Scientist: The site on this antibiotic biosynthesis monooxygenase from Tannerellaceae mixes greasy helix and strand side chains with lysines and acids. How does a nanobody cover the nonpolar patches while satisfying the polar groups between them?

The target is: MTSCNGNAQPAEQTETKEAPAPKKEKKTIVCRAVVKDGQQAAFTEVAHKLVEATRQEPGNVSYNLYQSPFDSTMFIFYEEYKDEAAFNAHANSEHFKAFSSAIPDMLAEELNIEQF

The starting nanobody is: QVQLQESGGGLVQPGGSLRLSCAASGSISDFFMMGWYRQPPGKQREWVATIFSFGATMYADSVKGRFAISRDNAKNTVYLQMNDLKPEDTAVYYCNAKSVDENSWGQGTQVTVSS

Folding the sequences together gives this model.
């Protein structure tokens, strides 16, 4: 038995002129905090709320708080966002504003914030 | 690298006010943090106030309630409003701008609080 249904020509390739897509680059943030001695527990309590809320952001990849085993006043947040827009959403969030309002009296120094 | 120019320093009586300005040579929107530091006579430079690119502010305990930091992105300028000035506020005040790869300082403006 012979099938005679012939060759379908390949679908014509339509050249699409794609607008340049915005370059999306993962943003890594390292935030170092030095707290006043005796304020470590209060800082951790406020920071825990920030960590929980930030991990629920659609653009957050990871958000972790670490404390130095050699100096309990020293903390690092290690943060990853899908792109700069995701970081900007975090920075304007109600949970970040609440954190930034609560911590000034707990800090011994200015926060150090680095982007990678 | 951005250039920062402070202005508005001077001699003032205790209880007086001054407003410092820090004009940047370019856009300040790329700096996560801008702020003010001061160096009192014979002492190390100390932090005064910070403003984040997103508008949150932080203050050293010694100035909280008396000083207010603000920014105007359209003018590429950061301000420090200093009220209820005290002799211990006498210092050279420096503007600072920080990004991932840049930590820029102004040349400083003298504030002297003396009766």
């Amino acid at each position: 038995m012979t099938s005679c249904n012939g060759n379908a020509q390949p679908a014509e390739q339509t050249e699409t002129k794609e607008a340049p897509a915005p370059k999306k680059e993962k943003k890594t943030i390292v935030c170092r905090a030095v707290v006043k001695d005796g304020q470590q527990a209060a800082f951790t309590e406020v920071a825990h709320k920030l960590v929980e809320a930030t991990r629920q952001e659609p653009g957050n990849v990871s958000y972790n708080l670490y404390q130095s085993p050699f100096d309990s006043t020293m903390f690092i947040f290690y943060e990853e966002y899908k792109d700069e827009a995701a970081f900007n959403a975090h920075a304007n969030s109600e949970h970040f504003k609440a954190f930034s309002s609560a911590i000034p009296d707990m800090l011994a120094e200015e926060l150090n914030i680095e982007q990678f | 690298q951005v250039q920062l120019q402070e202005s508005g320093g001077g001699l003032v009586q205790p209880g007086g006010s001054l407003r410092l300005s820090c004009a940047a040579s370019g856009s300040i929107s790329d700096f996560f943090m801008m702020g003010w530091y001061r160096q009192p006579p014979g002492k190390q430079r100390e932090w005064v106030a910070t403003i984040f690119s997103f508008g949150a502010t932080m203050y050293a305990d010694s100035v909280k309630g008396r000083f207010a930091i603000s920014r105007d992105n359209a003018k590429n300028t950061v301000y420090l409003q200093m009220n209820d000035l005290k002799p211990e506020d006498t210092a050279v005040y420096y503007c600072n701008a920080k990004s991932v790869d840049e930590n820029s300082w102004g040349q400083g403006t003298q504030v002297t609080v003396s009766s």

Colleague: All the structures and binding changes here come from computation, not measurement. Numbering runs sequentially along each chain, without an antibody scheme. Initially, binder Phe32 and Met33 in CDR1 cover target Phe87 and Ile113, while binder Tyr37, Thr50 and Lys98 make polar contacts with target Glu110.

Scientist: What does F54R/V100R do?

Colleague: Predicted affinity falls. Binder Phe54 in CDR2 rests against target Phe96, and Val100 in CDR3 against target Gln115. The arginines put long, charged chains at both packing sites, but no reliable pose emerges to show which is responsible.

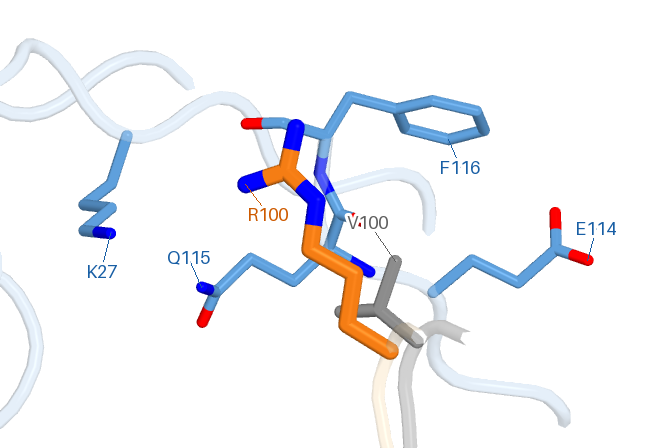
V100R overlaid on the earlier pose near target Lys27 and Gln115, with the old side chain gray, the new one orange and target residues blue. Here and below, any dashes link polar atoms that lie close in one sampled model; the discussion ignores those that don't recur across predictions.

Scientist: And M33Y/V100D?

Colleague: It is computed to be unfavorable relative to the start. Flexible binder Met33, lying against target Glu110 and Ile113, becomes a rigid ring, and the valine beside target Gln115 becomes an acid. The pose is uncertain, so the new contacts are unknown.

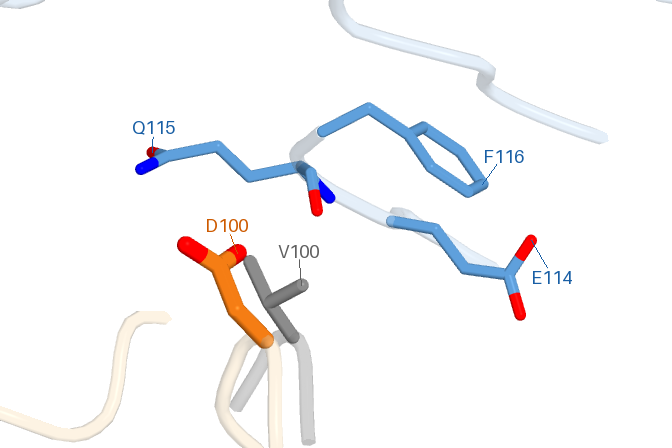
V100D overlaid on the earlier pose near target Glu114, Gln115 and Phe116.

Scientist: What about F54L/K98R?

Colleague: The pair is predicted to destabilize the complex. Leucine keeps the nonpolar character facing target Phe96, and arginine keeps the charge that CDR3's Lys98 pairs with target Glu110. Shape may matter, but without a dependable pose the cause stays open.

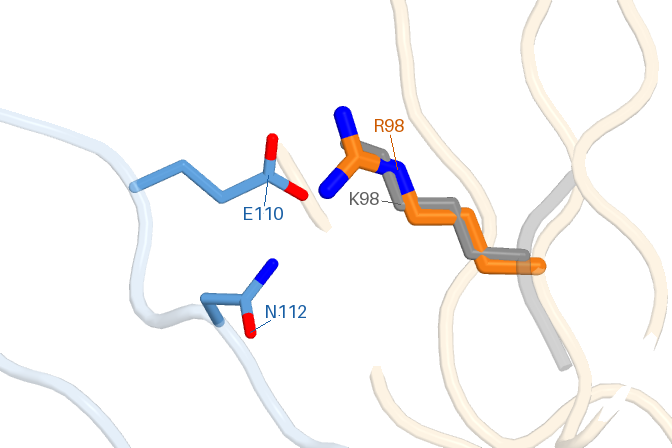
K98R overlaid on the earlier pose near target Glu110 and Asn112.

Scientist: How does F54N/T57P fare?

Colleague: Predicted affinity rises sharply, making this the best design so far. Binder Asn54 trades the contact with target Phe96 for packing against Lys97 and a hydrogen bond to Ser100. Binder Pro57 grazes target Pro104, where threonine had no steady contact. Binder Ser53 also gains a hydrogen bond to target Asn92, and Ala56 meets target Ser100. CDR2 seems to settle along the helix, though neither replacement can take sole credit.

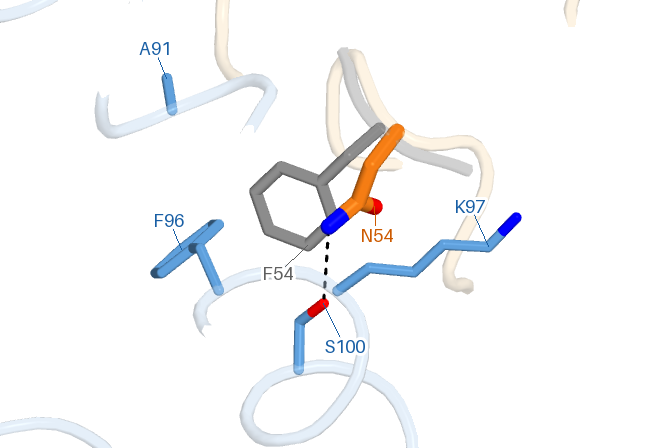
F54N near target Phe96, Lys97 and Ser100, with the old binder overlaid on the new pose.

Scientist: With both carried forward, what does M33Q/N54P do?

Colleague: The modelled interface deteriorates badly, leaving no trustworthy pose. Glutamine makes binder position 33 polar beside target Ile113, and proline cannot reproduce Asn54's side-chain hydrogen bond to target Ser100. Either could be costly.

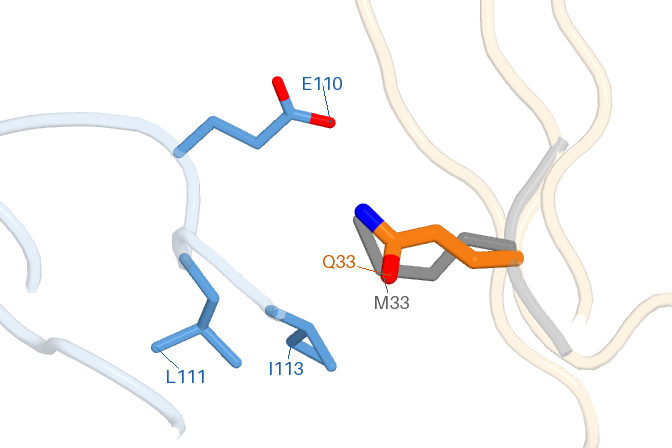
M33Q overlaid on the earlier pose near target Glu110, Leu111 and Ile113.

Scientist: What happens with F52G/D101M?

Colleague: Predicted affinity falls steeply. In the best design so far, CDR2's Phe52 packs against target Phe96, Ser100 and Leu111, while CDR3's Asp101 forms a salt bridge with target Lys27, despite lying near target Glu84. This design removes both ring and charge, and its placement is unresolved.

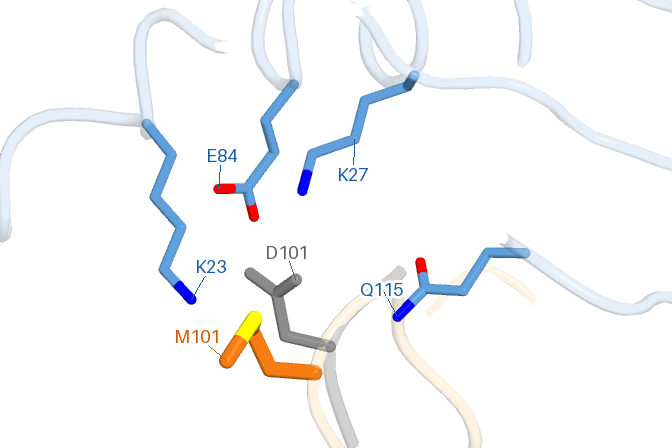
D101M overlaid on the earlier pose near target Lys27, Glu84 and Gln115.

Scientist: And F52R alone?

Colleague: It is computed to be strongly unfavorable. There is no reliable pose, but the single replacement points to binder Phe52 itself. A charged chain is presumably a poor substitute for a ring against target Phe96 and Leu111.

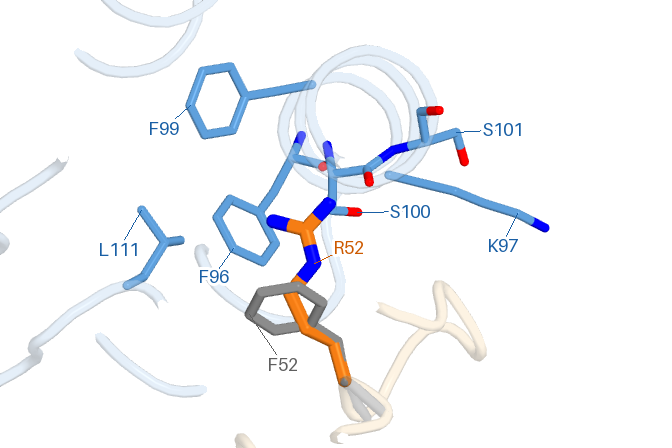
F52R overlaid on the earlier pose near target Phe96, Ser100 and Leu111.

Scientist: What does P57Y change?

Colleague: Predicted affinity falls. Binder Tyr57 only brushes target Pro104, as proline does, so the contacts don't explain it. Proline's restricted backbone may help shape CDR2.

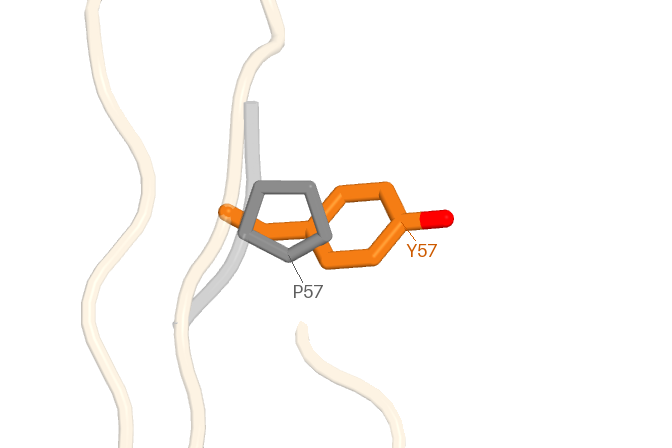
P57Y, with no target residue close enough to be drawn.

Scientist: How about A56V?

Colleague: The modelled interface improves, and this becomes the best design so far. Binder position 56 packs against target Ser100 with either residue. Valine's extra methyl groups probably fill the space along the helix more fully.

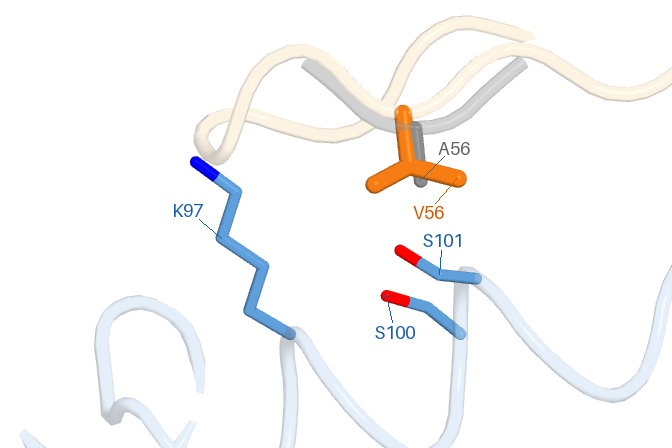
A56V near target Lys97, Ser100 and Ser101.

Scientist: Keeping Val56, what does S53H do?

Colleague: It is predicted to destabilize the complex greatly. Binder Ser53 hydrogen-bonds to target Asn92, whereas histidine packs against target Ala91 and bonds to its backbone. Binder Thr50 gains packing with target Glu110, but binder Val100 loses contact with target Glu84. The new contacts apparently don't repay those lost, suggesting that a small hydroxyl fits here better than a ring.

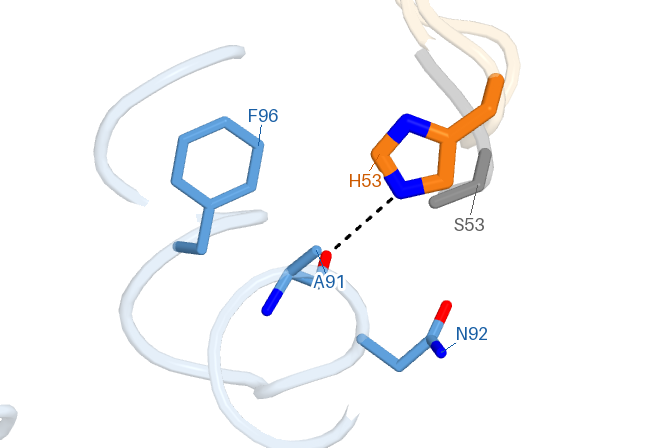
S53H near target Ala91, Asn92 and Phe96.

Scientist: And M58H?

Colleague: Predicted affinity rises, so His58 joins the best design so far. This CDR2 methionine lies against target Pro104 and Leu107. Histidine keeps Pro104, exchanges Leu107 for Ile103 and hydrogen-bonds to the backbone of target Ser100. The likely advantage is a ring that both packs and makes a polar bond, which methionine does poorly.

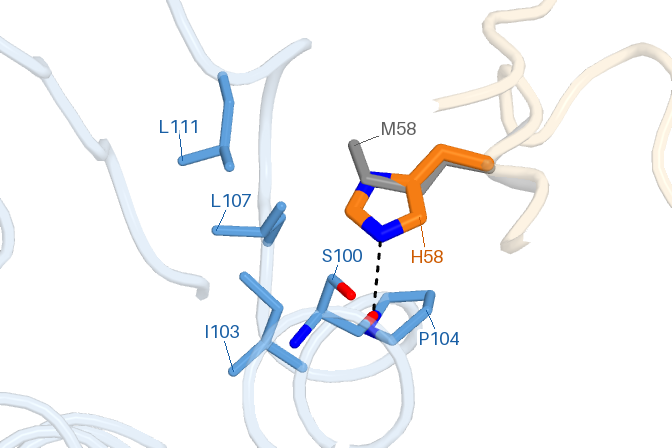
M58H near target Ser100, Ile103, Pro104 and Leu107.

Scientist: From there, what about V56K/V100Y?

Colleague: The pair is computed to be highly unfavorable. Binder Val56 now touches target Lys97 as well as Ser100, so lysine could bring like charges together. Binder Val100 sits among target Lys27, Glu84, Phe87 and Gln115, where tyrosine could be too bulky. With no settled pose, both ideas are conjecture.

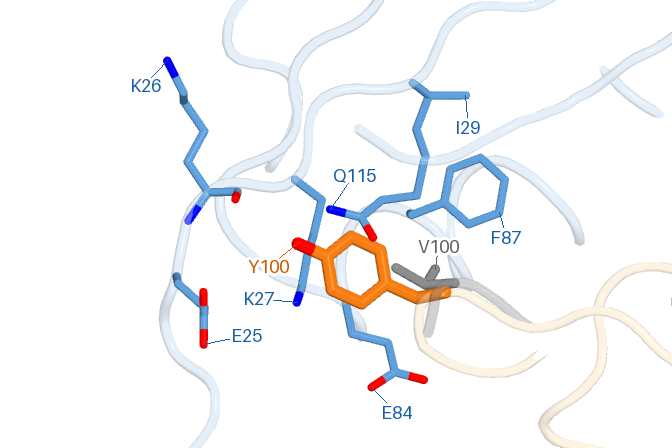
V100Y overlaid on the earlier pose near target Lys27, Glu84, Phe87 and Gln115.

Scientist: What comes of F52Y?

Colleague: The modelled interface deteriorates. The binder's ring moves from target Phe96 to Ser100, and the pose shifts. Binder His58 loses its backbone hydrogen bond and its contact with target Ile103, and binder Tyr37 stops packing against target Glu110. Binder Met33, Trp47 and His58 pick up target Glu110, Glu109 and Leu107, respectively, apparently without compensating. The added hydroxyl seems hard to accommodate.

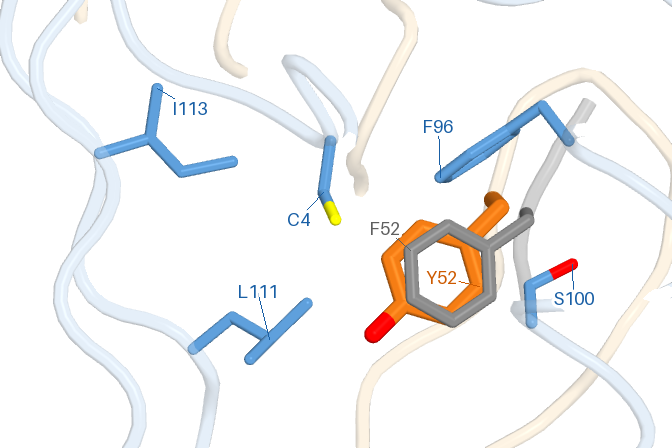
F52Y near target Phe96, Ser100 and Leu111.

Scientist: How does M33L/T50V fare?

Colleague: Predicted affinity falls a long way. Binder Met33 packs against target Ile113, while CDR2's Thr50 only skims target Glu110. Leucine introduces branching and valine removes a hydroxyl, but no clear pose shows which matters.

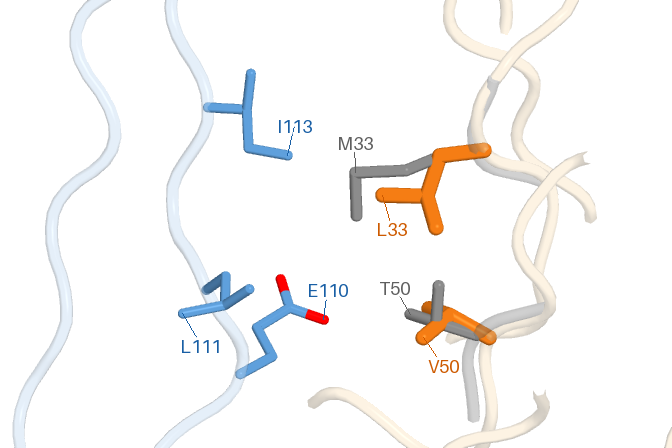
M33L and T50V near target Glu110, Leu111 and Ile113.

Scientist: And F32M/N54D?

Colleague: They are predicted to destabilize the complex severely. Binder Phe32 loses the ring that covers target Phe87 and Ile113. Aspartate at binder position 54 might seem suited to target Lys97, but it lacks asparagine's hydrogen-bond donor, which may matter at target Ser100. The pose is undetermined and the effects are inseparable.

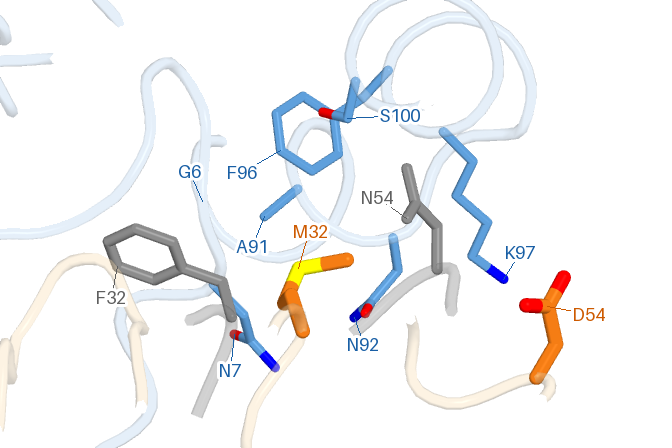
F32M and N54D near target Asn92, Phe96, Lys97 and Ser100.

Scientist: What does V56S do?

Colleague: The modelled interface deteriorates markedly. Binder Val56 packs against target Lys97 and Ser100, whereas serine holds no steady contact. The pose shifts, and even separating binder Asp30 from the like-charged target Glu84 doesn't make up for it. Together with the alanine comparison, this suggests a need for compact nonpolar bulk.

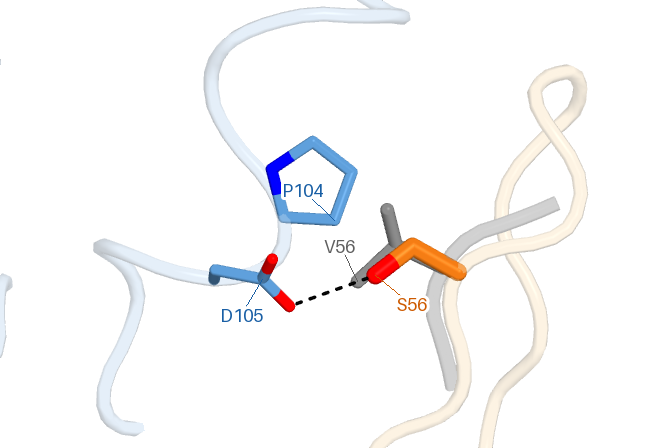
V56S with target Pro104 and Asp105, the old binder overlaid on the new pose.

Scientist: What about F32Y/V100D?

Colleague: Predicted affinity falls heavily, and no credible pose is found. Tyrosine adds a hydroxyl where the binder covers target Phe87 and Ile113, and aspartate puts a negative charge near target Glu84. Repulsion is plausible, but aspartate at binder position 100 never appears alone.

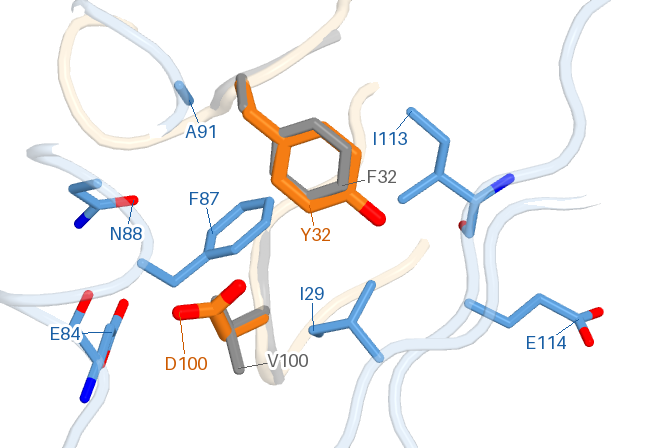
V100D and F32Y overlaid on the earlier pose near target Glu84, Phe87 and Ile113.

Scientist: And N54S?

Colleague: It is computed to be very unfavorable. Binder Ser54 still packs against target Lys97, but the hydrogen bond to target Ser100 is gone. Serine is probably too short, which suggests that asparagine's reach matters as well as its polarity.

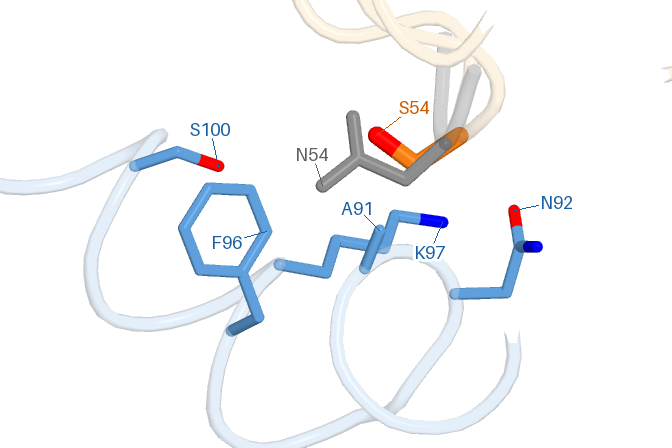
N54S near target Phe96, Lys97 and Ser100.

Scientist: Which design is best overall?

Colleague: The one carrying F54N/A56V/T57P/M58H, all in CDR2. Its predicted affinity is far above the start's, and its interface is modelled with confidence.

Its sequence is: QVQLQESGGGLVQPGGSLRLSCAASGSISDFFMMGWYRQPPGKQREWVATIFSNGVPHYADSVKGRFAISRDNAKNTVYLQMNDLKPEDTAVYYCNAKSVDENSWGQGTQVTVSS

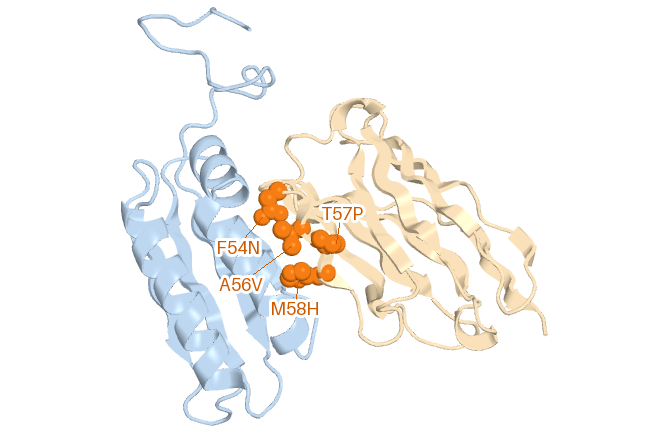
The whole final complex, with the target pale blue, the binder pale orange and the side chains that differ from the start as orange spheres.

Scientist: So what does this target want from a binder?

Colleague: The predictions favor a CDR2 closely fitted to the target's helical surface. That means a plain aromatic ring at binder position 52 against target Phe96, a small hydroxyl at 53 for target Asn92, and a neutral amide at 54 reaching target Ser100. They also favor valine at 56 against target Lys97 and Ser100, proline at 57, and histidine at 58 to pack against target Ile103 and Pro104 while bonding to the backbone.

Around that loop, binder Phe32, Met33 and Val100 supply nonpolar packing across target Phe87, Ile113 and Gln115, although they change only in paired replacements, so their individual preferences are less certain. Framework Tyr37 and Trp47 hold target Glu110, and binder Asp61, Lys64 and Asp101 form salt bridges with target Lys36, Asp105 and Lys27, respectively.

Within the binder, the predictions argue against charge or a hydroxyl at 52, a bulky ring at 53, tyrosine at 57, and serine at 54 or 56.